# Designing a minibinder against an iron-molybdenum cofactor biosynthesis domain

The target is a dinitrogenase iron-molybdenum cofactor biosynthesis domain-containing protein from Methanobacteriaceae. Its site spans a helical face near the C-terminus, an acidic strand edge, and a patch where a loop enters another helix.

Target sequence: MKIAVASSDQINTDHFGRARGFAIYQWNGDEVEFIEYMENNINPEEKHQWQEGLNILGDCEVIIASQAGMKAKYGIKKANLKLVEDEGTIEEVLERFIKHEKFMSKL

Starting 79-residue minibinder: MNELEFLKIIFKILMYISHKLLDFATNPDNKFSDEEYEYLREKYKEIKKFRKDNSDLIMFLVDEEEREEREKEKKKKKQ

All structures and binding effects here are computed estimates that experiments would have to confirm.

The binder meets the site with two helices. The first runs from target Glu87 to Phe103, and the second returns from Phe103, past Glu85, to Met70 and Lys73. Each variant is compared with its parent, the best design up to that point.

## The strand edge and the helical face

L40I+R51L is predicted to bind far worse than the starting design. In the parent, binder Arg51 hydrogen-bonds to the backbone of target Glu85, while Leu40 only grazes target Phe103. A leucine side chain cannot make that bond, a plausible cause, but the variant has no reliable modelled placement to inspect.

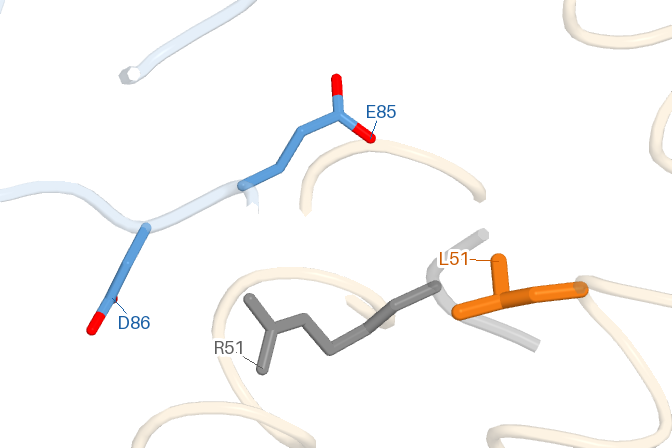
R51L overlaid on the parent's pose, with the old side chain gray, the new one orange, and target Glu85 and Asp86 blue. In every panel, a dashed line is a polar contact in that particular model; the description keeps to bonds found in a majority of the models.

With L22W+R51H, predicted affinity decreases sharply. Binder Leu22 normally nestles among target Arg96, Lys99, His100 and Phe103, whose rings and hydrocarbon stems suit a nonpolar partner. No convincing complex emerges here. Tryptophan may be too bulky, and histidine too short to reach the target's Glu85 backbone.

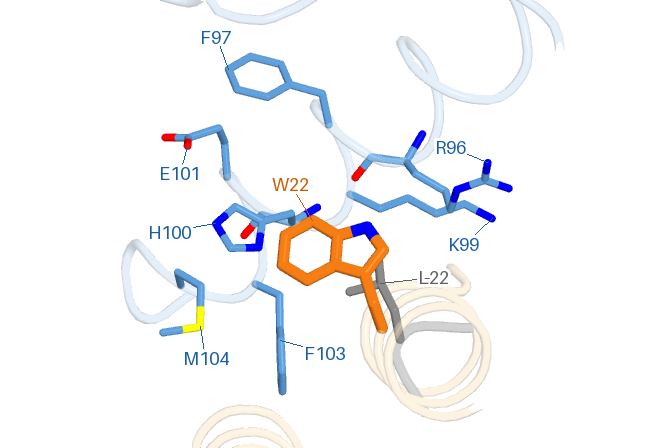
L22W overlaid on the parent's pose, near target Arg96, Lys99, His100 and Phe103.

L22F+D23P heavily underperforms in silico, leaving its placement uncertain. Besides enlarging binder residue 22, it removes the salt bridge from Asp23 to target Lys99. Proline also lacks the backbone hydrogen that a helix needs, so it may distort the binder's first helix.

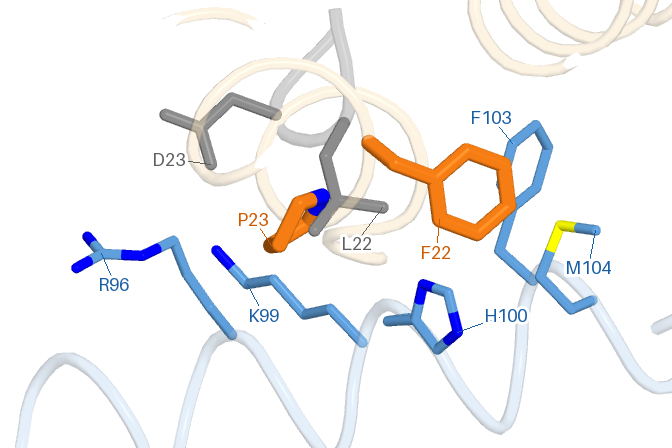
L22F+D23P overlaid on the parent's pose, beside target Arg96, Lys99, His100 and Phe103.

R41M+R51H is far inferior by the score. In the parent, both arginines hydrogen-bond to the target's backbone, Arg41 at Phe103 and Arg51 at Glu85. Methionine might preserve Arg41's packing against Phe103 but cannot donate its bond. Without a dependable model, the cost cannot be assigned to either change.

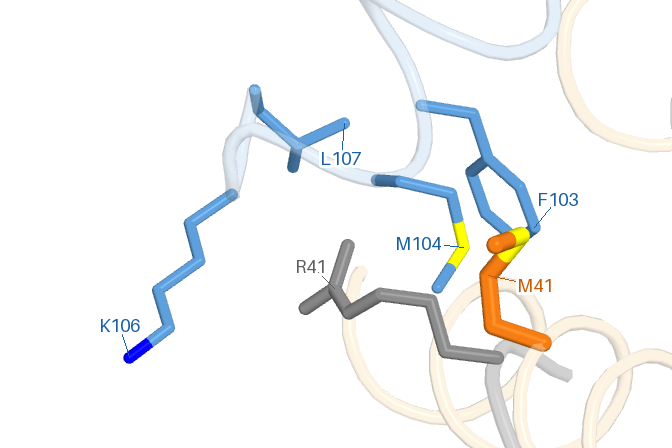
R41M on the parent's pose, with target Phe103, Met104, Lys106 and Leu107.

L22D+D23S is predicted to bind much more weakly, and no clear binding arrangement is found. Aspartate might seem suited to target Arg96 and Lys99, but it probably sacrifices the nonpolar packing of binder Leu22. Serine meanwhile removes the charge that pairs with Lys99.

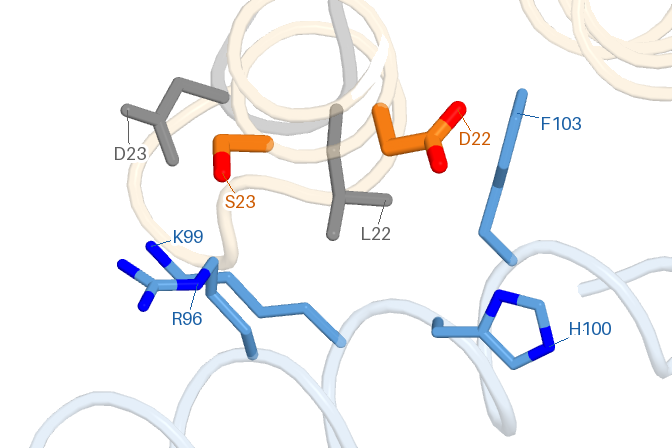
L22D+D23S on the parent's pose, among target Arg96, Lys99, His100 and Phe103.

Predicted affinity decreases steeply for A25T+R51N, whose position on the target is unresolved. Binder Ala25 rests against target Phe103, where a branched threonine may not fit. Asparagine is also much shorter than arginine and may fail to reach target Glu85.

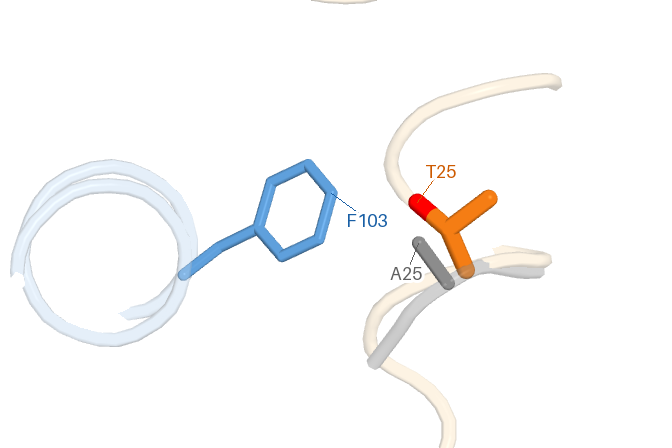
A25T superimposed on the parent's pose, next to target Phe103.

## The Met70 patch and the rim around Phe103

A25S+D56S is predicted to bind far worse. In the parent, binder Asp56 lies against target Met70 and forms a salt bridge with Lys73. Serine gives up that charge, while Ser25 would put a hydroxyl beside target Phe103. Either could hurt, though the modelled complex is too uncertain to tell.

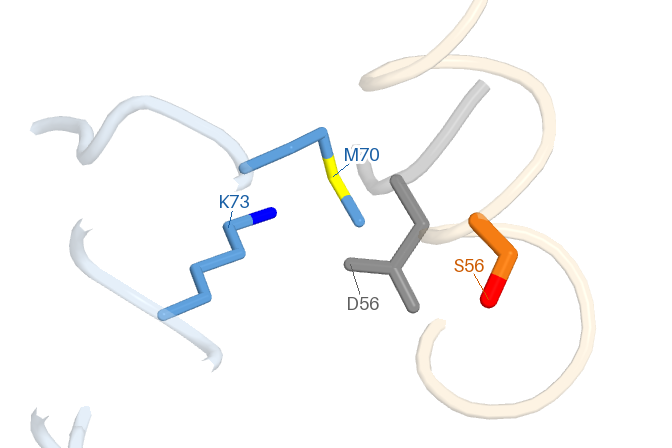
D56S superimposed on the parent's pose, with target Met70 and Lys73.

N2T+M59S is predicted to bind better and becomes the parent. Binder Met59 lies across target Ala68, Gly69 and Met70. Ser59 still touches the latter two and adds hydrogen bonds to the Ala68 backbone and to Lys73. The backbone of binder Ser55 also gains a bond to Lys73, and binder Lys12 settles against target Glu87. Binder residue 2, in a loop, makes no lasting contact in either form, so the small polar serine is the likelier contributor, although it is not tested alone.

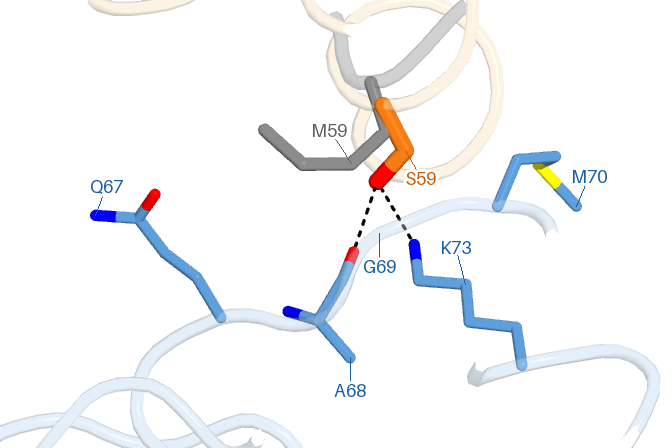
M59S with target Gln67, Ala68, Gly69, Met70 and Lys73.

L22M+L40V greatly underperforms this new parent in silico and cannot be placed reliably. Both changes stay nonpolar, suggesting that shape matters. Flexible methionine may fit less snugly between target Arg96 and Phe103, while valine, a poorer helix former than leucine, may unsettle the binder's second helix.

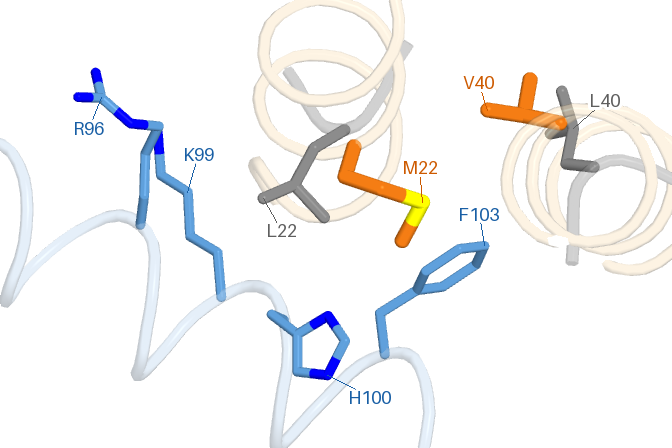
L22M+L40V overlaid on the parent's pose, with target Arg96, Lys99, His100 and Phe103.

For T26D+R41I, predicted affinity decreases greatly. Binder Thr26 and Arg41 both lean on target Phe103 in the parent. The variant yields no trustworthy complex, but a charge beside that ring and the loss of arginine's bond to its backbone are both plausible penalties.

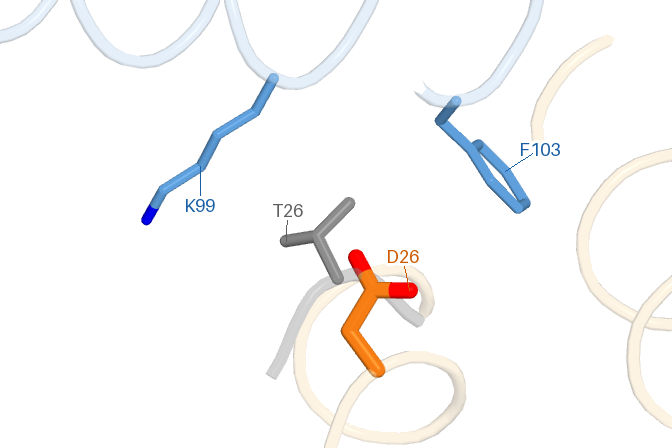
T26D on the parent's pose, near target Lys99 and Phe103.

M15F+D56N is predicted to bind more weakly. Binder Phe15 covers target Asp86 and Glu87 as methionine does, and Asn56 stays against target Met70, but the salt bridge to Lys73 becomes a hydrogen bond. Binder Lys12 and Leu22 lose their packing with target Glu87 and Arg96, respectively. These losses may outweigh a new contact between binder Arg41 and target Leu107.

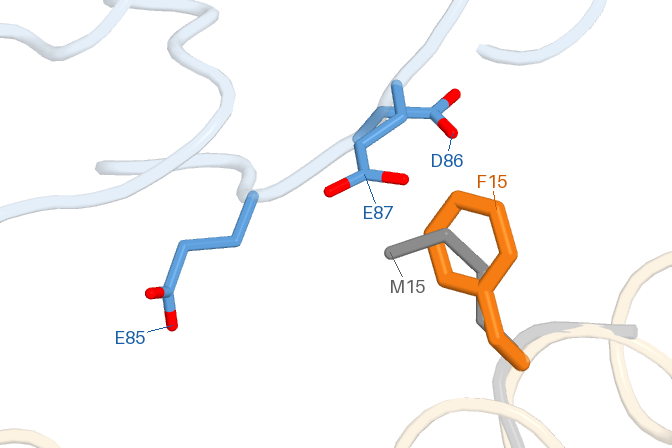
M15F beside target Glu85, Asp86 and Glu87.

By the score, L40A+E66I is far inferior, with no settled binding position. The contacts do not explain this, since binder Leu40 and Glu66 only brush target Phe103 and His48, respectively. Leu40 may support the binder's own fold, which would also fit the isoleucine and valine results.

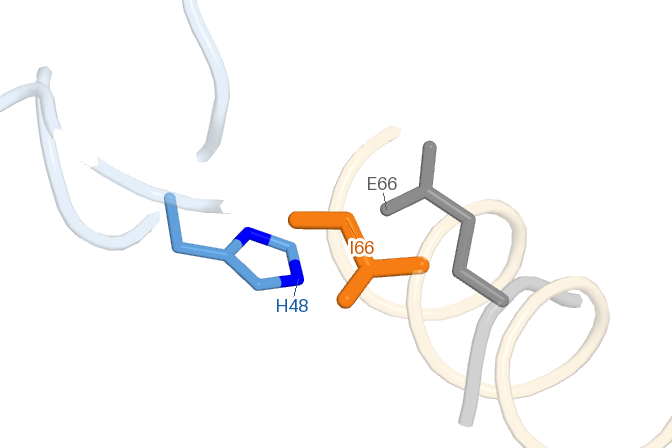
E66I superimposed on the parent's pose, near target His48.

K48L+D63F is predicted to bind more tightly, and both changes are carried forward. Binder residue 48 only skims target His100, as lysine or leucine. Binder Asp63 hydrogen-bonds to the backbone of target Met70, whereas Phe63 lies against Met70 and Lys71. Binder Phe60 also meets Met70 as Asp56 loses that contact, and binder Arg41 and Ser59 gain packing with target Lys106 and Lys73, respectively. Aromatic cover over the methionine plausibly repays the lost bond, though Leu48 may contribute too.

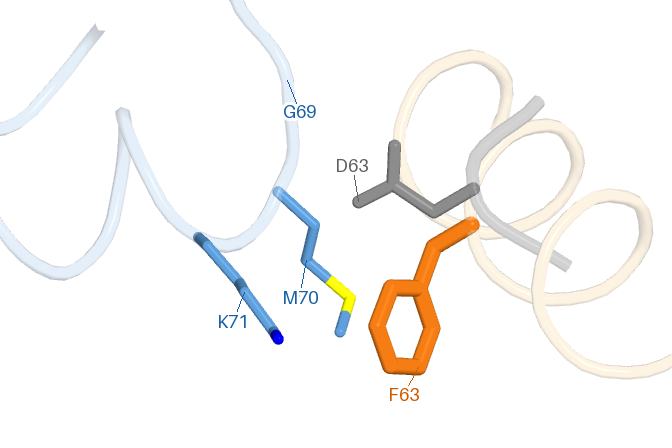
D63F with target Gly69, Met70 and Lys71.

## The helical face and its charged flanks

L22Y+E38R is predicted to bind far worse than the updated parent. Binder Tyr22 hydrogen-bonds to the backbone of target Lys99 and touches Lys99 and Phe103, but loses leucine's contacts with Arg96 and His100. Reversing the charge of binder Glu38 removes a salt bridge to target Lys106, leaving Arg38 just grazing Leu107. Binder Tyr37 gains contact with Phe103, yet Arg41 loses its backbone bond there and its packing with Lys106. Both changes may therefore disturb the fit along this helix.

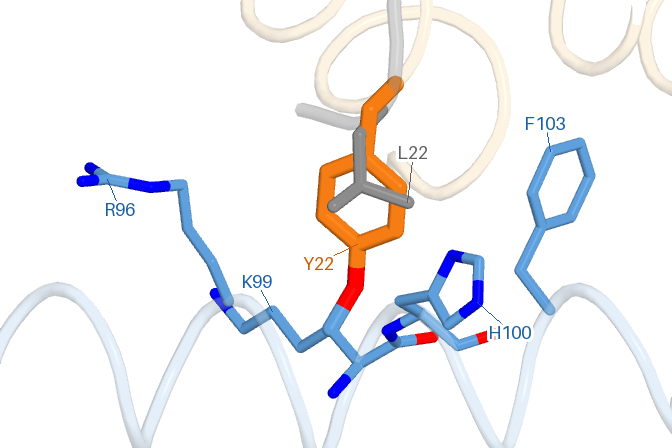
L22Y among target Arg96, Lys99, His100 and Phe103.

K12R+K43M leaves predicted affinity essentially unchanged, so the parent stays. Binder Lys12 rests on target Glu87 and forms a salt bridge with it, whereas Arg12 holds no consistent contact. Neither does binder residue 43, before or after. The Glu87 bridge thus seems to contribute little, as is common for exposed ion pairs.

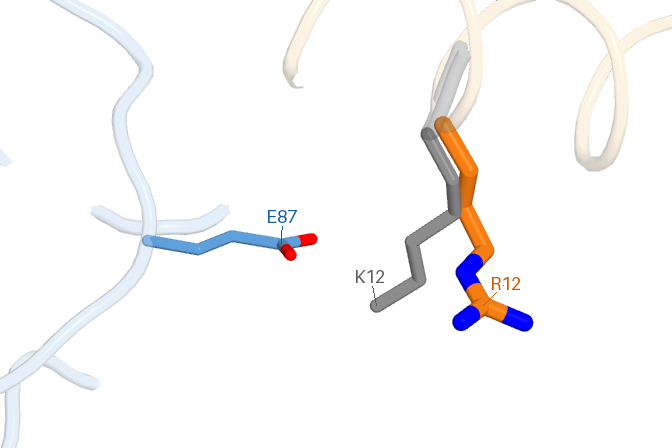
K12R next to target Glu87.

T26R+R41Y underperforms severely in silico, and its bound arrangement is undetermined. Binder Arg41 now lies along target Phe103, Met104 and Lys106, a path that a rigid tyrosine may be unable to follow. Arginine in place of binder Thr26 could also crowd Phe103 or repel target Lys99.

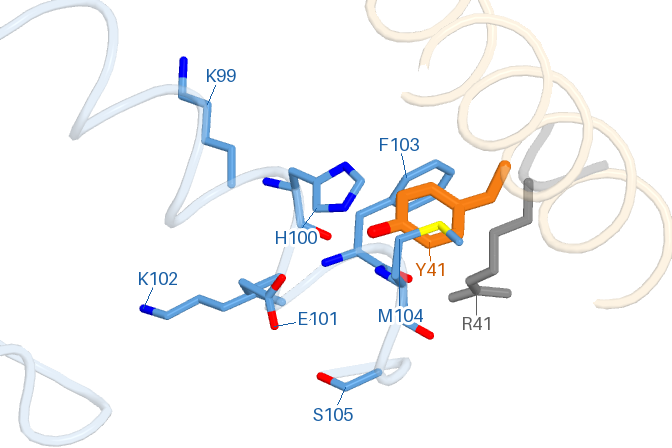
R41Y overlaid on the parent's pose, along target Lys99 through Ser105.

Predicted affinity decreases with L22F+D23E. Binder Phe22 touches the same target residues as leucine, but Glu23 does not keep the bridge to target Lys99, and binder Tyr44 loses its hydrogen bond to target His100. The larger side chains may upset the spacing of these polar pairs. The setback is milder than with L22F+D23P, consistent with an added cost for proline, although the parents differ.

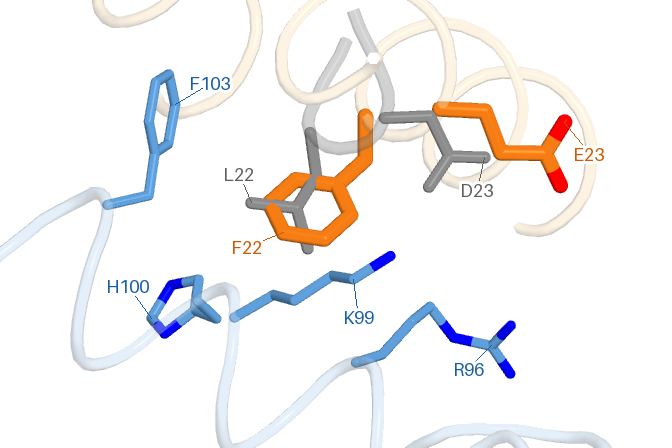
L22F+D23E with target Arg96, Lys99, His100 and Phe103.

## The whole interface

The best design carries N2T+K48L+M59S+D63F and is predicted to bind far better than the start, with a confidently modelled interface.

Final sequence: MTELEFLKIIFKILMYISHKLLDFATNPDNKFSDEEYEYLREKYKEILKFRKDNSDLISFLVFEEEREEREKEKKKKKQ

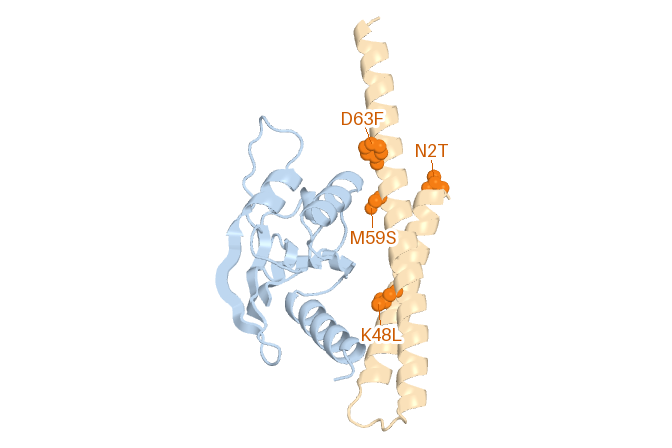
The final complex, with the target pale blue, the binder pale orange, and side chains that differ from the start as orange spheres.

At the target's Met70 patch, the predictions favor a small hydrogen-bonding side chain at binder position 59 and an aromatic one at 63, with Asp56 kept opposite target Lys73. On the helical face, they favor leucine at binder position 22, compact Ala25 and Thr26 against target Phe103, and Asp23 and Glu38 paired with target lysines. Binder Arg41 and Arg51 supply long hydrogen-bond donors that reach the target's backbone. Binder His19, Tyr44 and Ser55 also form hydrogen bonds, but their importance is untested.

Because every variant pairs two changes, these preferences are inferences. With that caution, the predictions favor keeping both arginines and Leu40, and avoiding bulkier or charged residues at binder position 22, proline within the first helix, and new charges against target Phe103.